# A nanobody against an Mrr restriction endonuclease domain

A phenylalanine sits on one of the target's β-strands, with aliphatic side chains and a tyrosine nearby, and several residues of the starting nanobody (VHH) gather around its ring. The target is a type IV restriction endonuclease Mrr domain-containing protein from Bacillota, and the sequence shown may be just one domain of it. All structures and binding outcomes here come from computation, and none has been measured.

Target: MDILMIDKTGKKGIFVECKFTNSKMPHSEYEDLKTAMLAFPNIEEKYIFFVSKSGYEKSVVRHAAEDGAVLLELDDLFKIS

Starting nanobody: EVQLVESGGGLVQAGGSLRLFCAASGFTVSNLLMAWLRQAPGKRREWVALIFPFDVTIYADSVKDRFTISRDNAKNTVSLQMNSLKPEDTAIYFCARFLSRRDFLWGQGTQVTVSS

Structure prediction before any mutation:
């Protein structure tokens, strides 16, 4: 887990996992973030972000949709006109 | 209508500073993932800075400690303070809103030119 911030109430938190390499973010890194989040059971409103330079394995995309996590793919920005 | 408009670009000498502004209309910038990107001539568009909810920020290594992304919710703007500018910072700079992997918006860009 690369970034954690909890607001002053202790009830809202942001969790960010980043991969700035030329390979896809693997499922194991997704699971590592979820495991790290278990240390913070009192957070009621979670903002979950994954930032990958080169994309994600299919299982990561599927689980992110189930968990309400936002995926950012930095290399895909080259395709926008 | 939803749009982003960048401004503040210009010609500046190496070592100088410049502040870019991004005005949002049709939505509010608060608690959104916003970004600054850039594209130099003949190169791919690259990310420069990200600002997350709670104003958590991440920077590309090439600009870390020189650039600062910030958000002004009252003015509905995002800014990029650029210090210690180098010729390699010469690019068109774009502000972007990122709602999801496939739902993003950016403006027309503002040119920054750093002379040696």

Numbering runs sequentially along each chain, without an antibody scheme. That phenylalanine is the target's F49. The binder's CDR1 and CDR2 cover it and the neighbouring strands, while CDR3 and part of the framework meet the target's C-terminal stretch. Every swap is in the binder, and each step is made on, and compared with, the best design so far.

## Step 1: F54D and S100Q

F54, in CDR2, lies against the target's M5, K12, G13, I14 and Y47, while S100, in CDR3, only grazes the target's V70 and L71. Predicted affinity is much lower with the two swaps, and no reliable pose emerges. Putting a charge in place of a ring on this mostly nonpolar patch is a plausible cause, though the effects of the swaps cannot be separated.

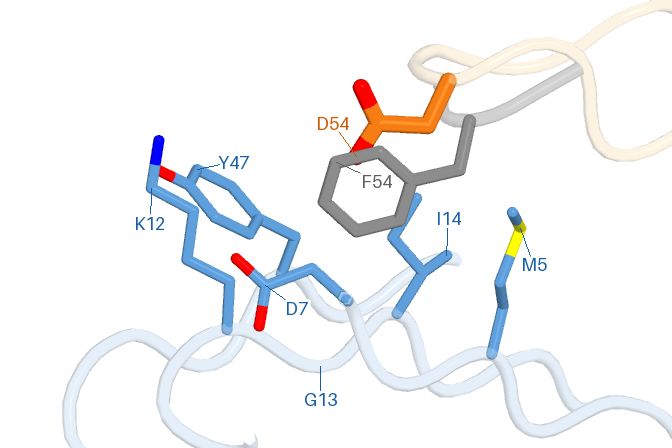
F54D beside the target's M5, D7, K12, G13, I14 and Y47, with the old side chain gray, the new one orange and target residues blue. Throughout, dashed lines are the polar contacts of just the one model drawn; the description keeps to bonds found in a majority of the models.

## Step 2: P53F and F98Y

P53, in CDR2, nestles against the target's I14, Y47 and F49, and F98, in CDR3, rests on the target's L72. This pair comes out far behind in the prediction, with its placement uncertain. Both swaps add bulk, and the first also removes proline's backbone constraint, so either could be responsible.

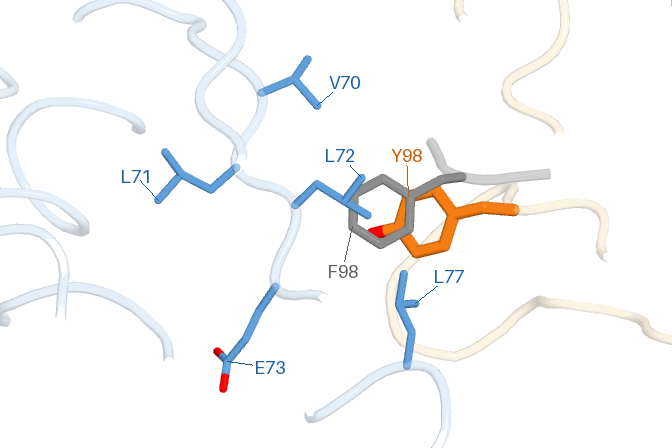
F98Y with the target's V70, L71, L72, E73 and L77.

## Step 3: D103N

D103, in CDR3, has no lasting contact with the target. Predicted affinity is essentially unchanged, and the swap is not kept. Asparagine makes no steady contact either, which suggests that the charge here matters little in this design.

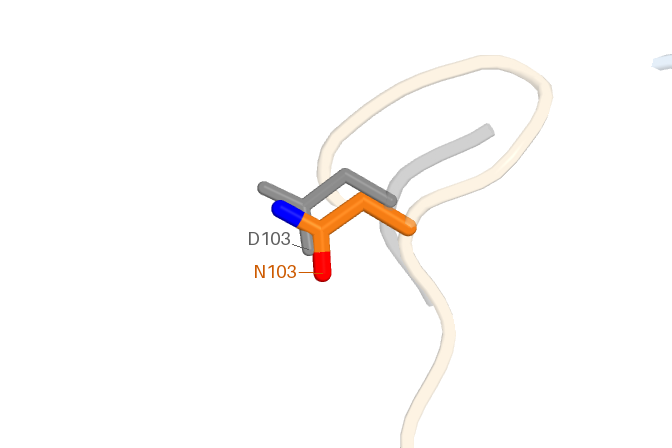
D103N, with no target residue near enough to be drawn.

## Step 4: L33F

L33, in CDR1, leans on the target's F49. Phenylalanine in its place is predicted to weaken binding greatly, and the complex cannot be modelled with confidence. Two aromatic rings can pair well, but this spot probably suits the size and shape of leucine.

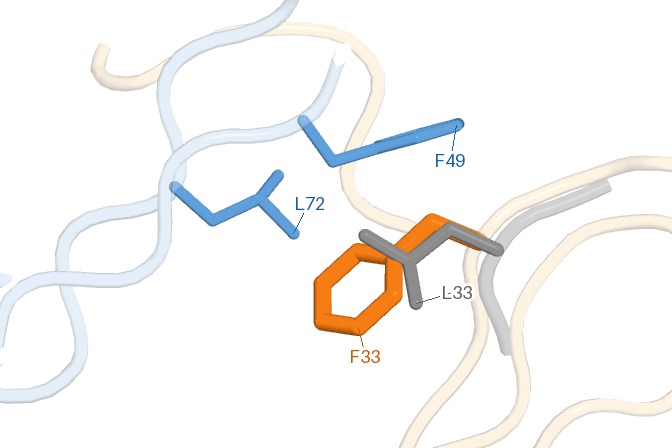
L33F near the target's F49 and L72.

## Step 5: L99F

L99, in CDR3, just brushes the target's V70. The variant falls far behind in the prediction and has no dependable pose. So light a contact does not explain the loss, although the ring might disturb the loop's own shape.

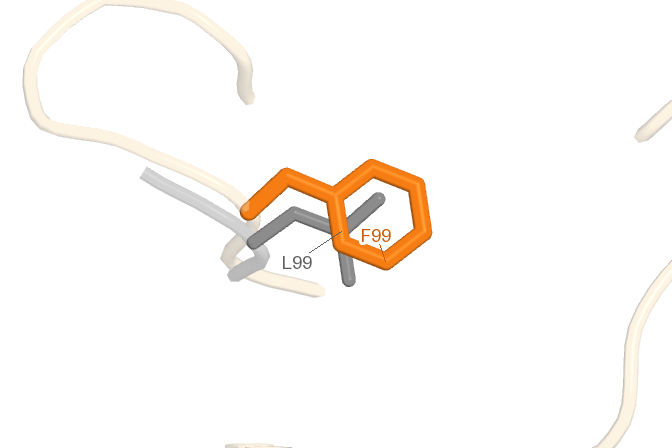
L99F, with no target residue within drawing range.

## Step 6: L33P and P53V

Both original residues touch the target's F49, and P53 also meets the target's I14 and Y47. Together the swaps give lower predicted affinity and an unresolved pose. Adding a proline to one loop and removing one from another may reshape both, but neither swap can be singled out.

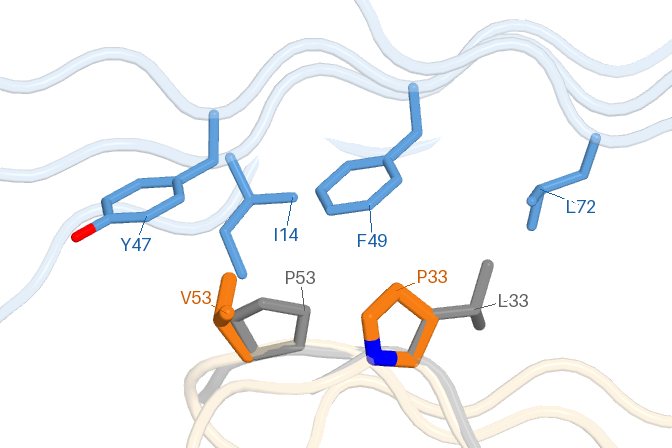
P53V and L33P with the target's I14, Y47, F49 and L72.

## Step 7: F52W and S100L

F52, in CDR2, sits among the target's I14, V16, F49 and V51, and S100 lies at the margin of the target's V70 and L71. The prediction puts this design far behind and gives it no firm placement. Tryptophan may overfill the hydrophobic patch, or leucine may hinder CDR3.

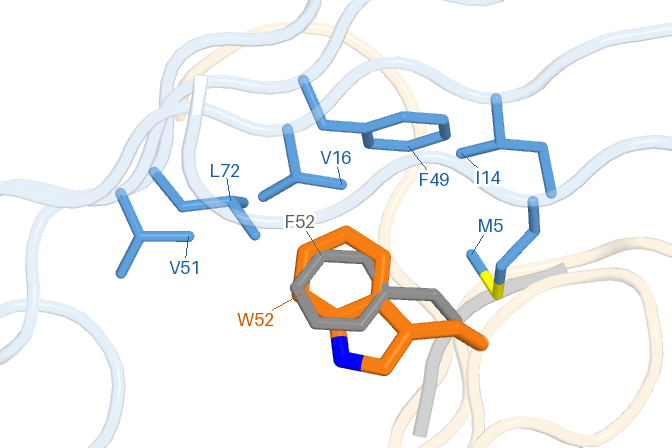
F52W among the target's M5, I14, V16, F49, V51 and L72.

## Step 8: L33P

Here the leucine against the target's F49 becomes proline with no accompanying swap. Predicted affinity is far lower, again without a trustworthy pose. Proline shortens the side chain and restricts the backbone. Together with L33F, this suggests that the position needs a close fit as well as nonpolar character.

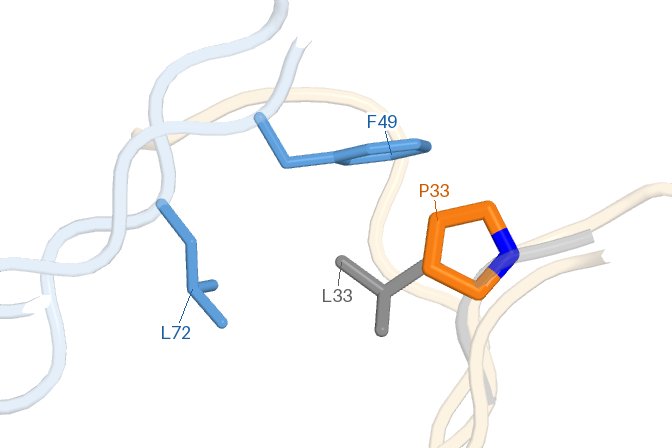
L33P laid onto the earlier design's pose, near the target's F49 and L72.

## Step 9: F104D

F104, in CDR3, lies against I80 near the target's C-terminus. The swap is predicted to weaken binding and leaves the pose in doubt. Aspartate probably loses the nonpolar contact, and it may also be repelled by the target's nearby D76.

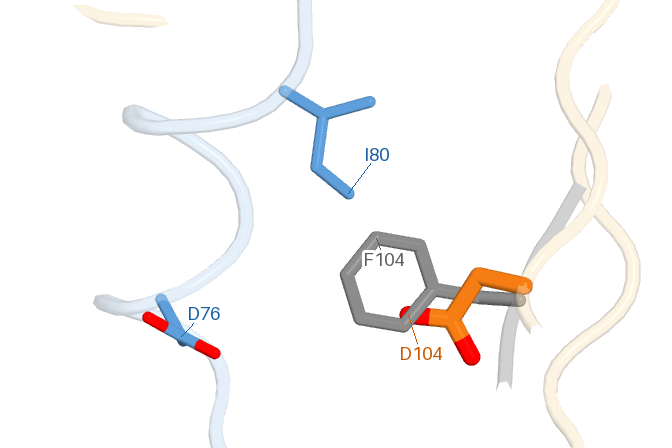
F104D laid onto the earlier design's pose, with the target's D76 and I80.

## Step 10: V56I

V56, in CDR2, contacts the target's I3 and M5. Isoleucine comes out behind in the prediction, with no well-defined complex. Since it adds only one carbon and keeps the same chemistry, the space here may already be filled.

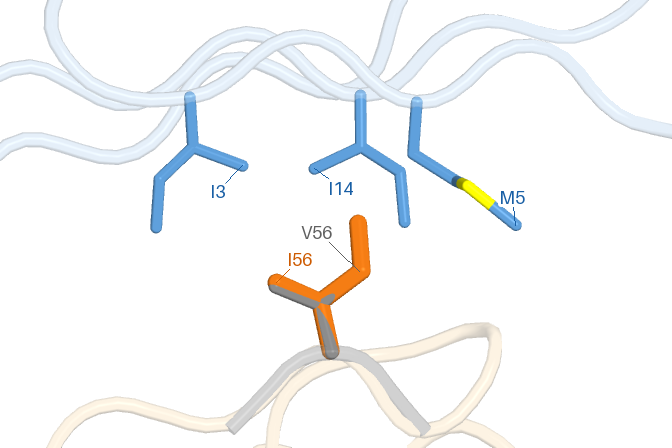
V56I beside the target's I3, M5 and I14.

## Step 11: S100G

S100 makes only glancing contact with the target's V70 and L71. Glycine is predicted to strengthen binding, and this becomes the best design so far. The same faint contacts remain, so they do not account for the gain. Glycine may let CDR3 bend more comfortably, an idea compatible with the earlier losses involving larger residues here, though those had accompanying swaps.

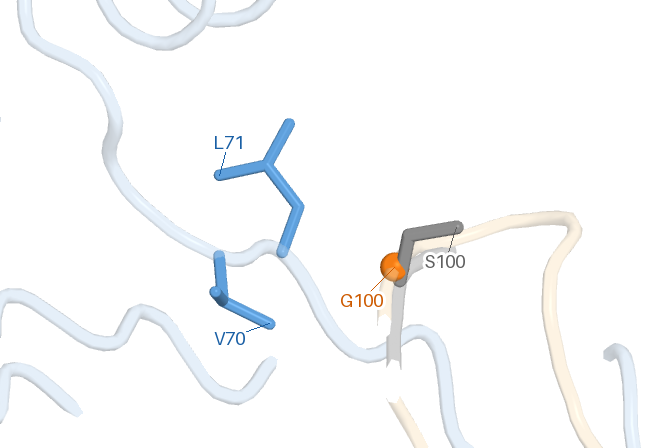
S100G next to the target's V70 and L71.

## Step 12: P53F

With G100 carried forward, the proline against the target's I14, Y47 and F49 is replaced on its own. Predicted affinity is much lower, and no convincing pose is found. This swap could therefore have been enough to cause the loss in step 2. Proline's compact ring and fixed backbone probably suit this part of CDR2.

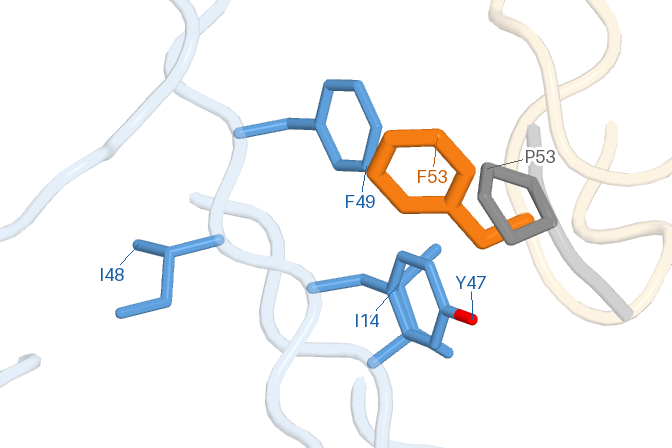
P53F laid onto the earlier design's pose, with the target's I14, Y47, I48 and F49.

## Step 13: N31Y

N31, in CDR1, lightly touches the target's Y47. The tyrosine variant comes out behind in the prediction. Its larger ring still only skims that residue, so it seems to add bulk without useful packing.

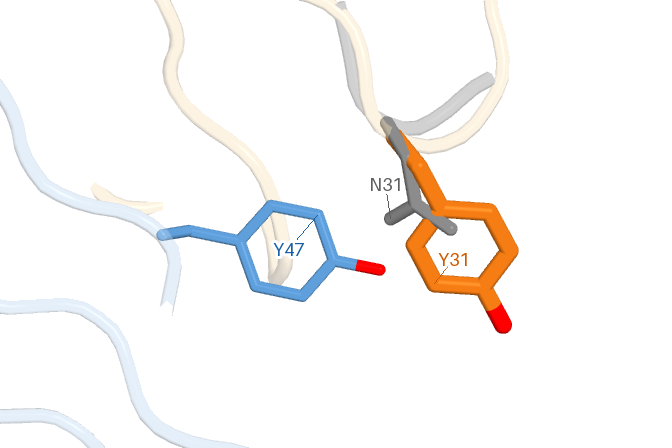
N31Y beside the target's Y47.

## Step 14: L33R and F54Y

L33 now contacts the target's F49 and L72, while F54 covers the target's M5, K12, G13, I14 and Y47. These swaps are predicted to weaken binding sharply, and the pose is unreliable. Both bring polar groups to largely nonpolar surfaces. Burying arginine is the likelier penalty, but F54Y is not tested alone.

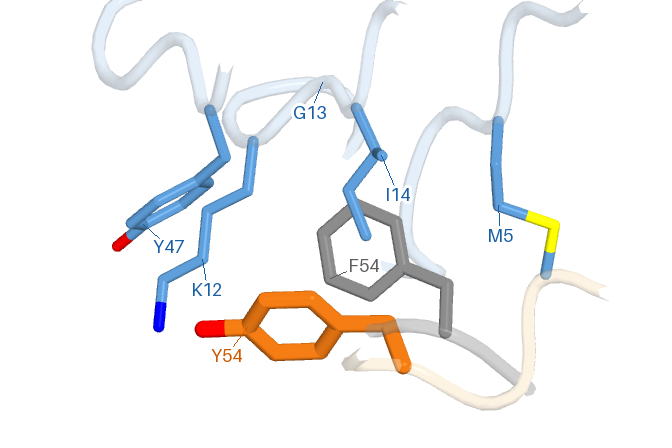
F54Y with the target's M5, K12, G13, I14 and Y47.

## Step 15: N31R

The asparagine at the edge of the target's Y47 becomes arginine. Predicted affinity is lower. The new positive charge lies close to the target's K12, and repulsion may outweigh a contact gained elsewhere, between the binder's I58 and the target's I3.

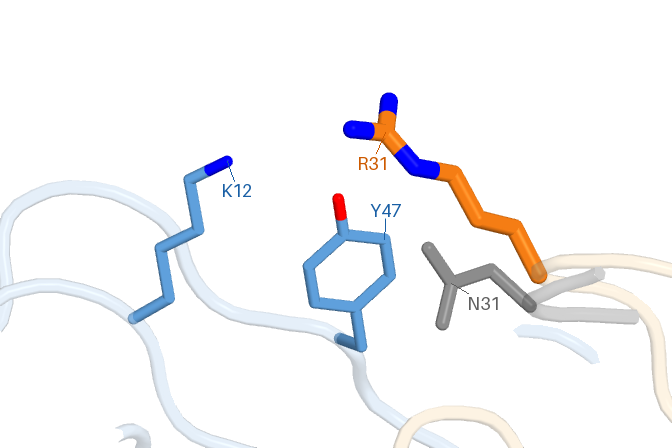
N31R near the target's K12 and Y47.

## Step 16: L50I

L50, in CDR2, rests against the target's V51 and L72. Its isomer comes out far behind in the prediction and cannot be placed confidently. Size is unchanged, so the likely cause is shape: isoleucine branches nearer the backbone and may fit this surface poorly.

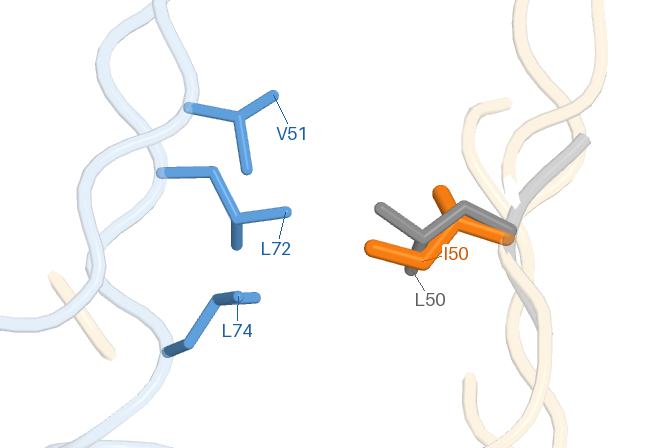
L50I with the target's V51, L72 and L74.

## Step 17: F98Q

In the best design so far, F98 contacts the target's L72 and L77. Predicted affinity is higher with glutamine, and the swap is carried forward. Q98 still touches the target's L72 and adds a hydrogen bond to the backbone of the target's L71. Elsewhere, the binder's R101 forms a backbone-to-backbone hydrogen bond with the target's E73, the binder's R102 settles against that same glutamate, and the binder's W106 meets the target's F78. The slimmer, polar side chain probably satisfies an exposed backbone group and lets CDR3 lie closer.

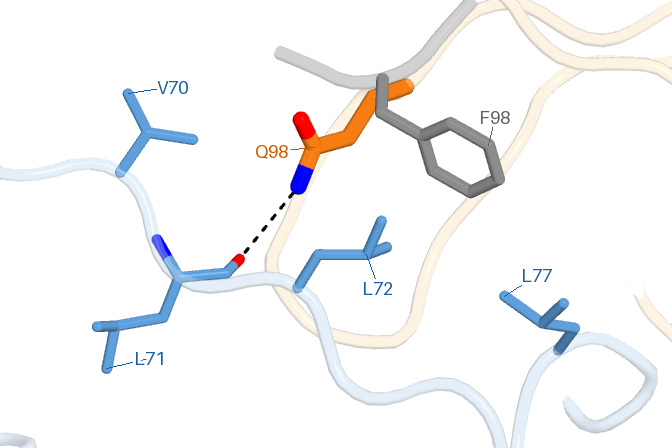
F98Q with the target's V70, L71, L72 and L77.

## Step 18: N31V

In the Q98 design, N31 forms a hydrogen bond with the target's Y47. Valine is predicted to weaken binding. It makes no steady contact, and the binder also loses the Q98 hydrogen bond, the P53 contact with target I14 and the R101 contact with target Y56. New contacts with the target's V70, A65 and A69 apparently do not compensate. Given the tyrosine and arginine results, a small, neutral, polar residue seems to suit this edge.

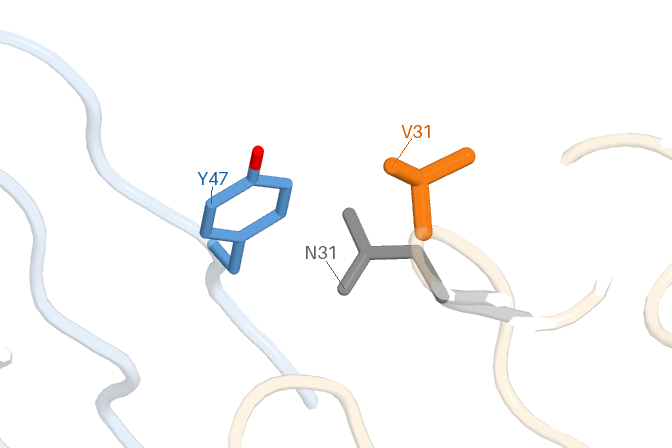
N31V beside the target's Y47.

## Step 19: F52L and D103N

F52 lies among the target's I14, V16, F49 and V51, and D103 by now touches the target's I80. The pair comes out ahead in the prediction, and both swaps are kept. L52 retains those contacts except V51, N103 stays against the target's I80, and the binder's F54 extends to the target's I6 and D7. A smaller residue at 52 may let CDR2 seat better. D103N made no difference earlier, but its surroundings have changed, so neither swap can take sole credit.

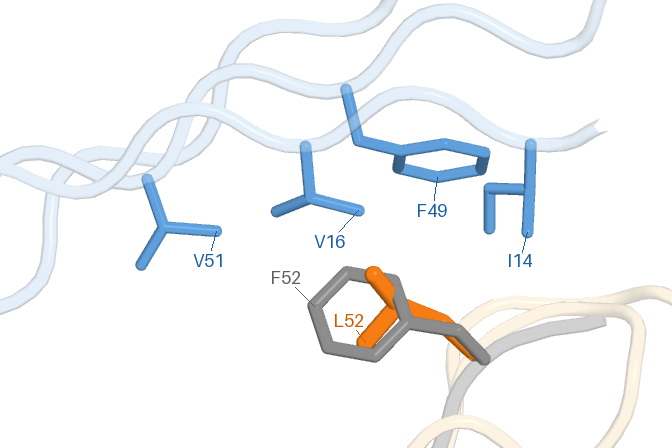
F52L among the target's I14, V16, F49 and V51.

## The resulting design

The best design overall carries F52L, F98Q, S100G and D103N. Its predicted affinity is far higher than that of the starting nanobody, although the modelled interface is only moderately confident.

Final nanobody: EVQLVESGGGLVQAGGSLRLFCAASGFTVSNLLMAWLRQAPGKRREWVALILPFDVTIYADSVKDRFTISRDNAKNTVSLQMNSLKPEDTAIYFCARQLGRRNFLWGQGTQVTVSS

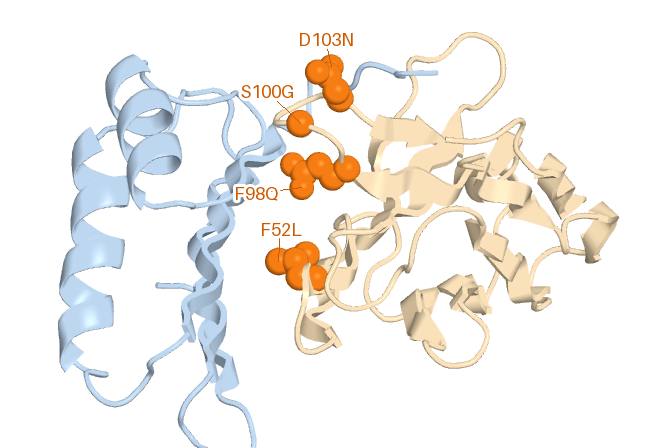
The whole final complex, with the target pale blue, the binder pale orange and side chains that differ from the start as orange spheres.

## What this target wants from a binder

The predictions favor closely fitted nonpolar side chains over the target's strands. The binder's L33, L50, L52 and P53 cover the target's I14, V16, F49, V51 and L72, while the binder's F54 and V56 extend toward the target's I3, M5 and Y47. In the framework, L37, W47 and W106 add nonpolar contacts with the target's F20, L74, L77 and F78, though none was varied.

Along the target's C-terminal stretch, the predictions favor a CDR3 that combines packing with hydrogen bonds. That means glutamine at binder position 98 for the target's L71 backbone, glycine at 100, and phenylalanine at 104, which in the final model touches the target's L72 and L77. In that model the binder's R101 and R102, also never varied, form salt bridges with the target's E73 and D76, respectively. At the rim, asparagine at binder position 31 is preferred beside the target's Y47.

The predictions disfavor phenylalanine at binder positions 33, 53 and 99, proline at 33, aspartate at 104 and a positive charge near the target's K12. Even the conservative swaps L50I and V56I lower predicted affinity, so a nonpolar side chain appears to need a matching shape to be useful here.